A proline sat at the centre of the binding site on small ribosomal subunit protein uS19, in a strand flanked by histidine, valine and tyrosine side chains, with arginine-rich loops nearby.

Target sequence: MGRSSKKGPYIDPKLKKKIDELNRTGERRVIRTWARDCTIFPEMVGHTIAVHDGRRHVPIYITEQMVGHKLGEFAPTRTYRGHGKDAERTTRRR

Starting binder: GEEEEEEEEGMSEEEFARDLIEGFKELSKRILARVKDPEIRAMLRKAFAAGAELLKKFYELGDEAFLDQFERNMRKVMRLLRRAKREEARQQ

A model of the two together, with the target as the first chain:
Amino acid sequence: MGRSSKKGPYIDPKLKKKIDELNRTGERRVIRTWARDCTIFPEMVGHTIAVHDGRRHVPIYITEQMVGHKLGEFAPTRTYRGHGKDAERTTRRR
Amino acid sequence: GEEEEEEEEGMSEEEFARDLIEGFKELSKRILARVKDPEIRAMLRKAFAAGAELLKKFYELGDEAFLDQFERNMRKVMRLLRRAKREEARQQ
């Protein structure tokens, strides 16, 4: 579903510039980004992008099937609540 | 927590690598928990373990070949996940 509903997909200019540079030079590296709202565009395919999920960067390998989705869809936030501090609430149903 | 040092240090390459590898391992555990076929799950477990090691070597040694191997490994992971989804659908 289109999440940037205003008009079209959001393309983060900094990320696009980095992708274009790497595609030009052939250099291989993991790209670090916080642009979870960036739509995955075709030039990103084949790159490994580290998307921040609120705690850590998660490496996402970009495939053709991901084009059109947002980066954040593949790095969900708040994976666990039972680590150390909030464990007491997670047992209410299990 | 993350202290202010992370953004000031520009998060040293070692700190970023450690953070990234932990994130990969957490993602891997979530994926494995969702795969029901034990044969595919075992193959995925091996691929994820190899992937984490390849990321570690990439940052420790700086050789792009390890990143290439990681990415080839992730293609295999994606094929296995597609196969697992297909077999679960066949069950019905």
């Amino acid at each position: 579903m289109g999440r940037s509903s205003k008009k079209g997909p959001y393309i983060d200019p900094k990320l696009k510039k980095k992708i274009d540079e790497l595609n030009r030079t052939g250099e291989r590296r993991v790209i670090r980004t916080w642009a979870r709202d960036c739509t995955i565009f075709p030039e990103m395919v084949g790159h490994t992008i580290a998307v921040h999920d609120g705690r850590r960067h998660v490496p996402i390998y970009i495939t053709e099937q991901m084009v059109g989705h947002k980066l954040g869809e593949f790095a969900p936030t708040r994976t666990y609540r039972g680590h150390g501090k909030d464990a007491e609430r997670t047992t209410r149903r299990r | 927590g993350e202290e202010e040092e992370e953004e000031e240090e520009g998060m040293s390459e070692e700190e970023f690598a450690r953070d990234l590898i932990e994130g990969f391992k957490e993602l891997s555990k979530r994926i494995l928990a969702r795969v029901k076929d034990p044969e595919i799950r075992a193959m995925l477990r091996k691929a994820f373990a190899a992937g984490a090691e390849l990321l570690k070597k990439f940052y420790e040694l700086g050789d792009e070949a390890f990143l290439d191997q990681f990415e080839r490994n992730m293609r295999k992971v994606m094929r296995l996940l597609r196969r697992a989804k297909r077999e679960e659908a066949r069950q019905q």

All the structures and outcomes here are model predictions, and none was tested at the bench.

That proline was the target's P59. The starting binder covered it with L20 and F24 from helix 2, which also set F16 against the target's R32, A50 and H57. Binder helix 4 ran past the target's R28, V30 and Y61. Each candidate was made from the best design so far, the reference, and compared with it.

## Candidate 1

D19->S/M78->Q was predicted to be deleterious. In helix 2, the binder's D19 had formed a salt bridge with the target's R56 and a hydrogen bond to its H57 backbone, while M78 in helix 4 only grazed the target's Y61 and T63. The candidate could not be placed reliably. Losing the salt bridge may have mattered, but the mutations were not separated, and the starting design remained the reference.

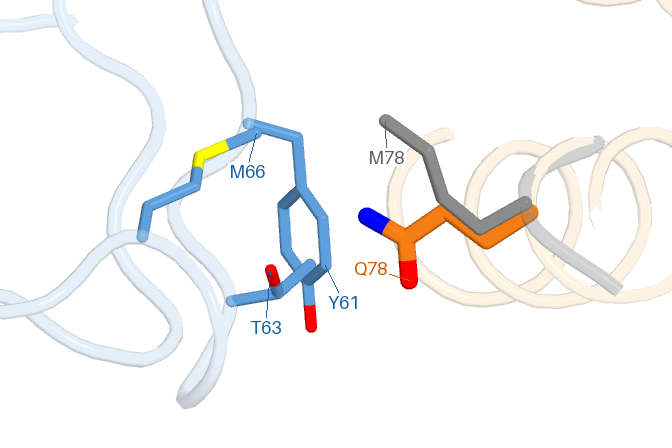
M78->Q laid onto the earlier pose near the target's Y61, T63 and M66, with the old side chain gray, the new one orange and target residues blue. Throughout, dashed lines are the polar contacts of just the one model drawn; the text follows the consensus of the predictions, so the two can differ.

## Candidate 2

E9->N/M11->E/K29->A/M78->Q came out ahead in the prediction and became the reference. In the binder's loop before helix 2, M11 had only skimmed the target's H57, whereas E11 formed a salt bridge with its R32. The binder's N9 just reached that arginine, Q78 brushed the target's T63, and position 29 stayed clear. The new charge pair was the likeliest contributor, though it was not isolated.

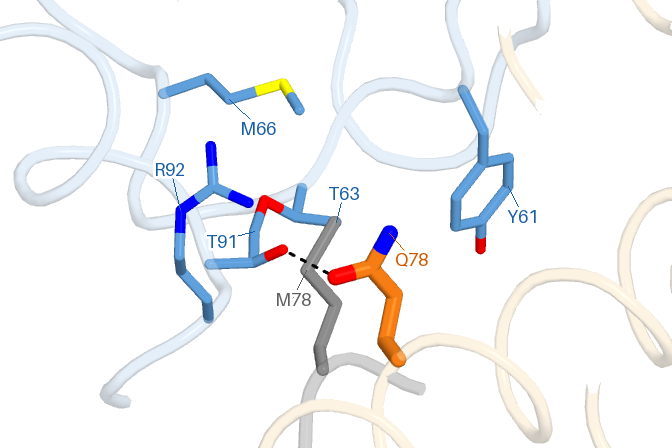
M78->Q beside the target's Y61, T63 and M66.

## Candidate 3

F16->Q/E26->M/R75->K/L81->F was expected to hurt badly and was discarded. The binder's F16 had packed against the target's R32 and H57, E26 had paired with its R56, and R75 had hydrogen-bonded to its Y61; L81 had no stable contact. No convincing pose emerged. Giving up an aromatic surface, an acid and arginine's reach together plausibly undermined both contacting helices.

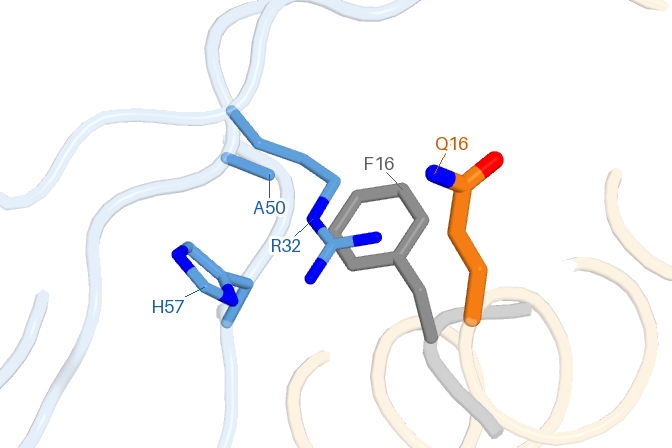
F16->Q with the target's R32, A50 and H57.

## Candidate 4

With D19->Y/R82->M, predicted binding was much weaker, and the reference stood. The binder's D19 had rested against the target's R56, while R82 in helix 4 made no lasting contact. The candidate's placement was uncertain, but a tyrosine ring may have been too bulky so near the target's loop.

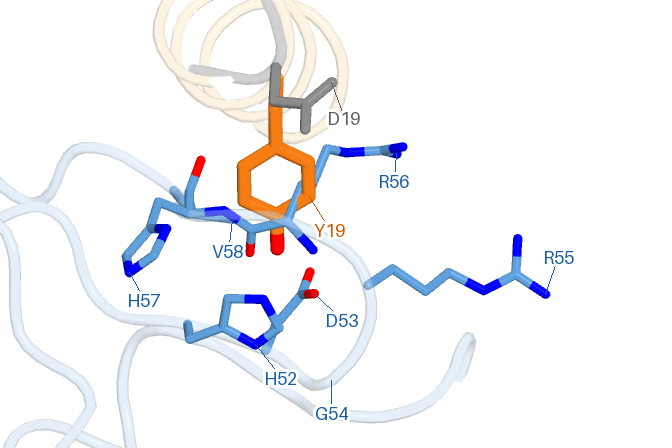
D19->Y laid onto the earlier pose beside the target's R55, R56 and H57.

## Candidate 5

L27->M/R30->P/R34->Y/L81->E was predicted to be severely damaging and was dropped. The binder's L27 had lightly touched the target's V58 and P59, and R30 its P76, R78 and T79; the other positions were off the interface. Such faint contacts hardly explained the loss of a reliable pose. A proline within helix 2, unable to donate a backbone hydrogen bond, may have distorted the binder itself.

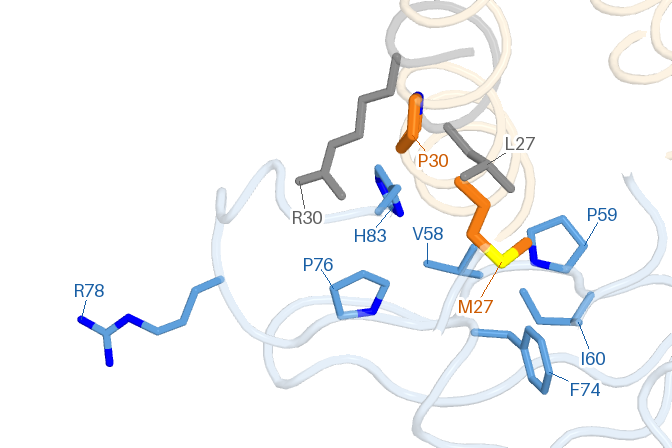
L27->M/R30->P laid onto the earlier pose near the target's V58, P59, P76 and R78.

## Candidate 6

K46->V/E71->A fell far behind in the prediction and was not kept. The binder's K46 in helix 3 made no stable contact, but E71 in helix 4 had formed a salt bridge with the target's R28, hydrogen-bonded to its T48 and packed on its Y61. Alanine could not supply those polar interactions, and no dependable pose was found. The glutamate may have anchored this particular arrangement, although K46->V could also have contributed.

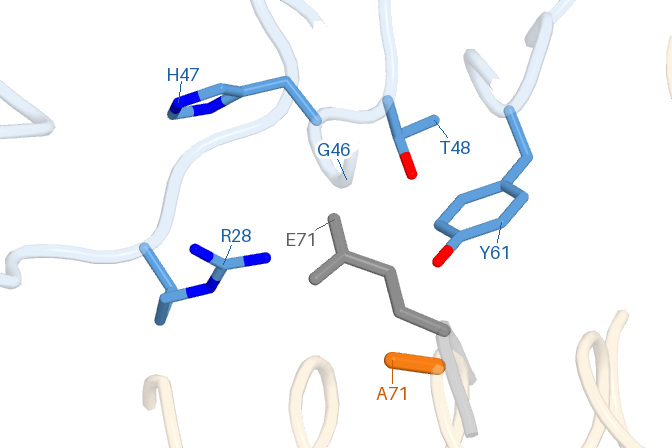
E71->A laid onto the earlier pose among the target's R28, T48 and Y61.

## Candidate 7

Predicted binding was weaker for E7->R/M74->W/Q78->E/R82->E, so the reference held. The binder's W74 packed on the target's Y61 as methionine had, E78 lost the light touch on its T63, and positions 7 and 82 stayed out of contact. Elsewhere, the binder's E6 gained a salt bridge to the target's R32, and L20 moved from its V58 to V30. However, the binder's R75 no longer packed on Y61, and E71 lost its bond to the target's T48 backbone. The large indole may have nudged helix 4 out of place.

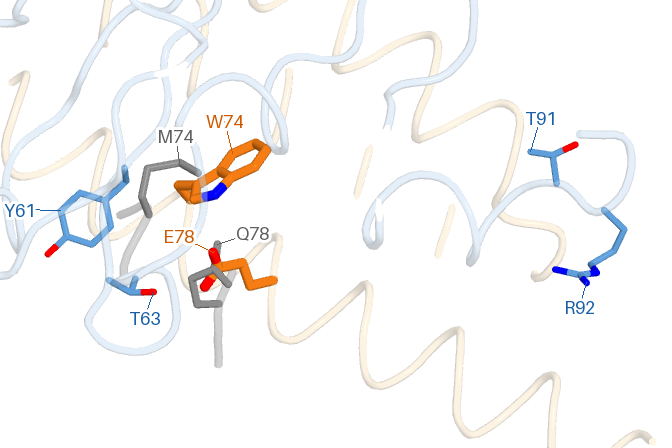
M74->W/Q78->E near the target's Y61 and T63.

## Candidate 8

D19->S alone was predicted to be beneficial and was carried forward. In this reference the binder's D19 merely packed on the target's R56, without the original salt bridge, and serine sat lightly against R56 and H57. A small polar group may have fitted better than an unpaired carboxylate, consistent with the poor showing of tyrosine. Both mutations of candidate 1 were now in the reference, suggesting that their effects depended on the surrounding sequence.

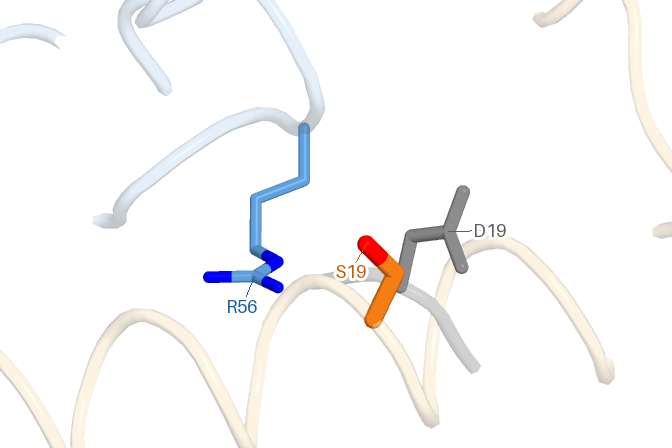
D19->S beside the target's R56.

## Candidate 9

E64->Q/A65->K, in helix 4, was predicted to be neutral and was not adopted. The binder's E64 had packed on the target's R28 while lying near the like charge of its E27. Glutamine removed that charge, kept the packing and hydrogen-bonded to the R28 backbone, while position 65 stayed out of contact. The tidier local chemistry brought no net gain.

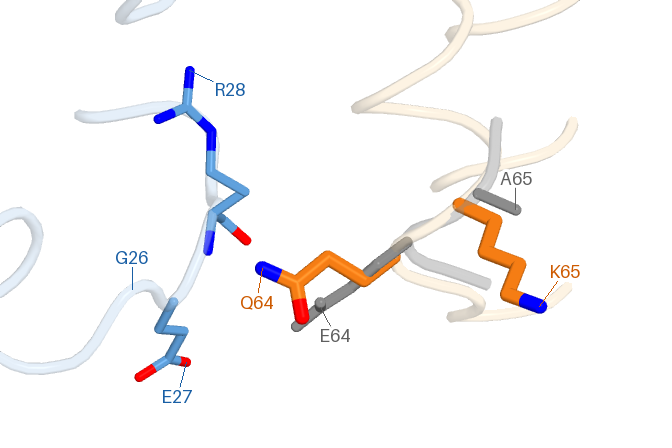
E64->Q/A65->K near the target's G26, E27 and R28.

## Candidate 10

E13->R/E64->V was expected to help and became the reference. The binder's V64 packed on the target's R28 with no charge facing its E27, while position 13 in helix 2 made no stable contact either way. Since glutamine had also removed the charge, relief of repulsion seemed an incomplete explanation. Valine may have suited the aliphatic stem of R28, or the binder's R13 may have acted indirectly.

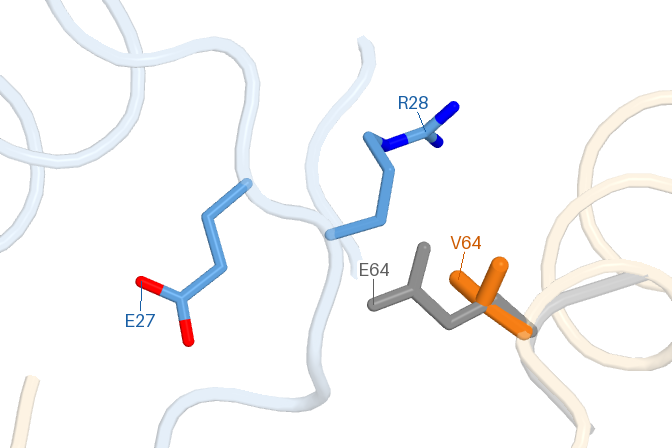
E64->V beside the target's E27 and R28.

## Candidate 11

D68->T/E71->A was predicted to be advantageous, and both mutations were kept. These binder acids in helix 4 had each paired with the target's R28, and E71 had also engaged its T48 and Y61. Now the pose shifted, and T68 and A71 packed on the target's R29 instead. The binder's E8 gained a salt bridge with the target's K18, while E11 gained a backbone hydrogen bond to its R32 and packing on its W34. The binder's L20 and L27 left the target's V58, and L67 left its R28.

Smaller side chains apparently let the binder settle differently. E71->A had also appeared in candidate 6, with another partner and an earlier reference, so its value seemed to depend on context.

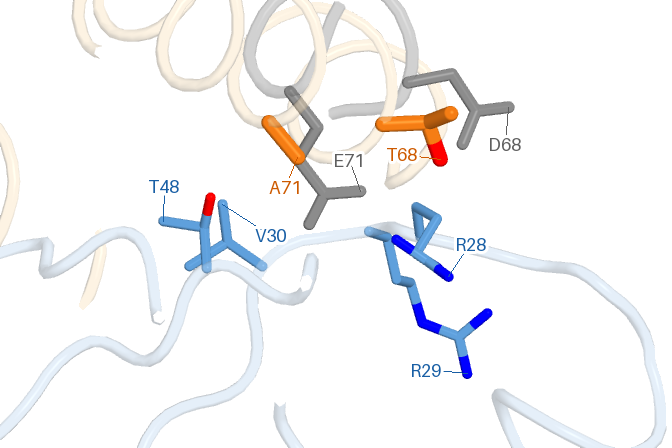
D68->T/E71->A, with the old binder laid onto the new pose, near the target's R28, R29, V30 and T48.

## Candidate 12

F70->K/E88->A was predicted to be strongly deleterious and was set aside. In helix 4, the binder's F70 had covered the target's V30 and P59, whereas E88 had no stable contact. No reliable complex was modelled, most plausibly because a charged lysine replaced a ring on a hydrophobic patch.

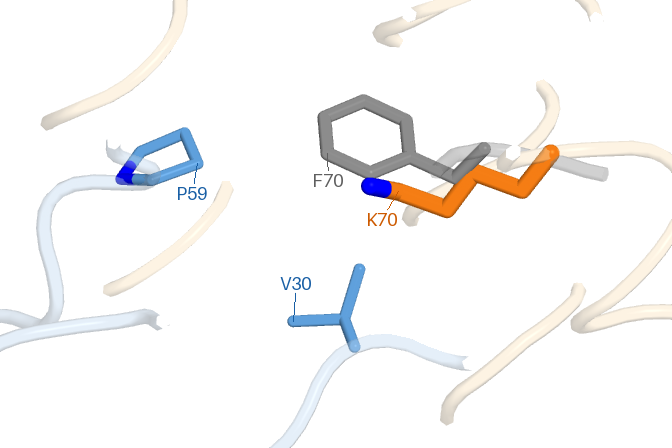
F70->K laid onto the earlier pose against the target's V30 and P59.

## Candidate 13

Predicted binding was far weaker with F16->M/L20->I/G23->A/F24->I, leaving the reference unchanged. In helix 2, the binder's F16 had packed on the target's R32, A50 and H57, L20 and F24 on its P59, and G23 had skirted its R56 to P59 stretch. The replacements were all nonpolar, yet gave no trustworthy pose. Shape probably mattered here, with flat rings lost, branching altered and a methyl added close to the strand.

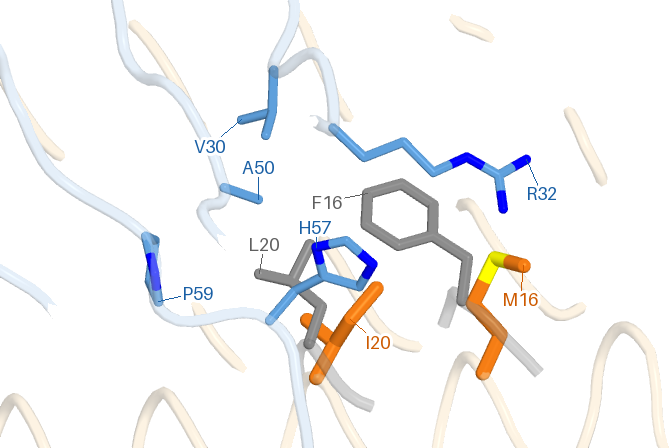
F16->M/L20->I laid onto the earlier pose near the target's R32, A50, H57 and P59.

## Candidate 14

E5->Y/E8->F/F24->Y/R30->K came out well behind in the prediction and was dropped. In binder helix 1, Y5 only grazed the target's R32, losing the backbone hydrogen bond of E5. The binder's F8 still packed on the target's R32 and W34 but forfeited the salt bridges to K18 and R32. Its Y24 stayed on the target's P59, and position 30 made no contact. The binder's N9 also left W34, and E11 lost hydrogen bonds to the target's R32 and H57. Aromatic packing seemed a poor substitute for this polar network.

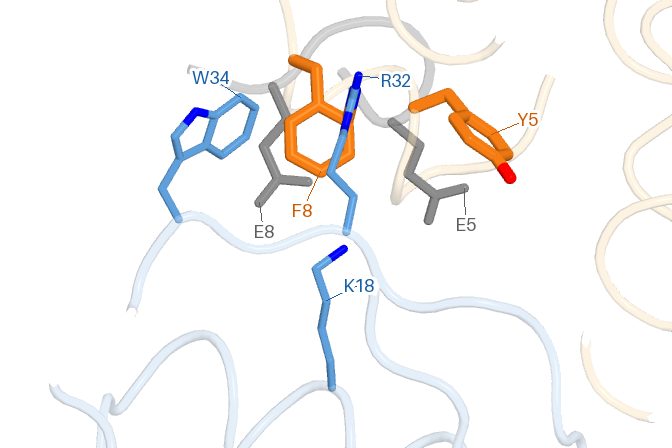
E5->Y/E8->F with the target's K18, R32 and W34.

## Candidate 15

A71->L was expected to hurt greatly and was not retained. The binder's alanine had packed on the target's R29, and leucine left no credible pose. Glutamate had fitted here before the shift, so the new arrangement had probably left little room beyond a methyl group.

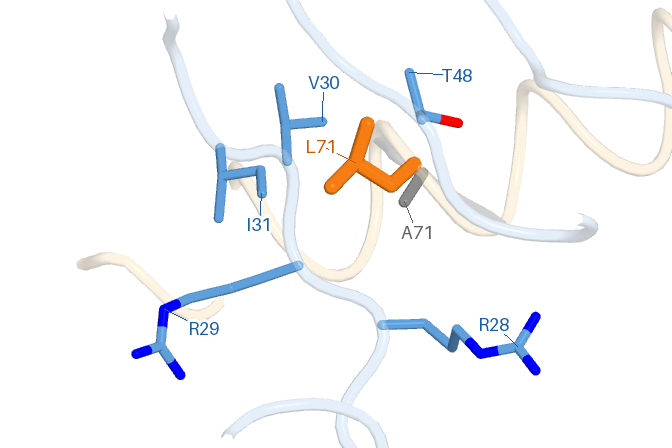
A71->L laid onto the earlier pose near the target's R29, V30 and T48.

## Candidate 16

L20->F was predicted to be highly damaging, and the reference stayed. The binder's leucine had packed on the target's P59, but with phenylalanine the binder could not be placed with confidence. A broad, rigid ring was probably too large for this central position.

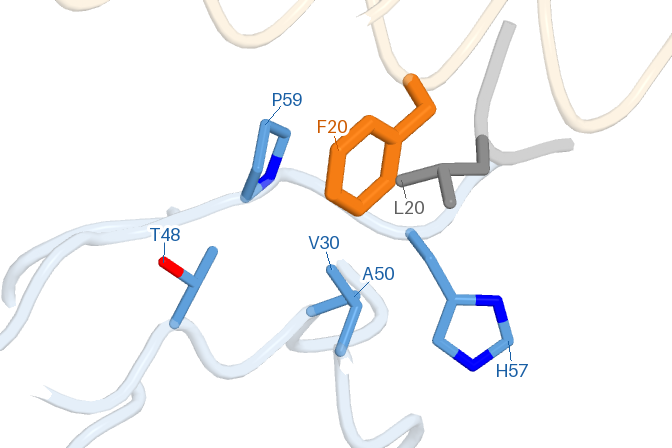
L20->F among the target's V30, A50, H57 and P59.

## What the target favored

Candidate 11 was the best design overall, far ahead of the start in the prediction and with a confidently modelled interface.

Final binder: GEEEEEEENGESREEFARSLIEGFKELSARILARVKDPEIRAMLRKAFAAGAELLKKFYELGDVAFLTQFARNMRKVQRLLRRAKREEARQQ

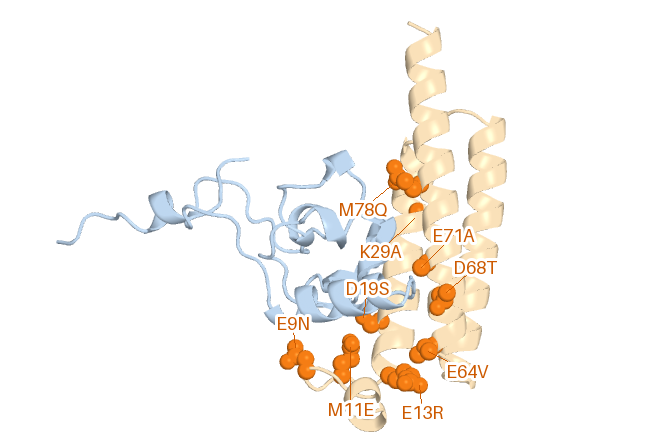
The final complex, with the target pale blue, the binder pale orange and side chains that differ from the start as orange spheres.

The predictions favored a closely fitted hydrophobic centre. The binder's L20, F24, L27, F70 and M74 gathered around the target's P59, with F70 also covering its V30, and the ring of F16 lay against its R32, A50 and H57.

Around that centre, they favored acids at binder positions 8 and 11 for the target's K18 and R32, and at 26 for its R56. Small serine suited binder position 19, beside the target's R56 and H57 backbone. The target's R29 was met by the compact, uncharged V64, T68 and A71, and its Y61 by the binder's R75 and Q78, so not every arginine needed an acid.

The clearest things to avoid were extra bulk at binder positions 20 and 71, each tested alone. Combined mutations also argued, less directly, against charge at 70, large rings at 19 or 74, proline within helix 2, and giving up the ring at 16 or the acid at 8.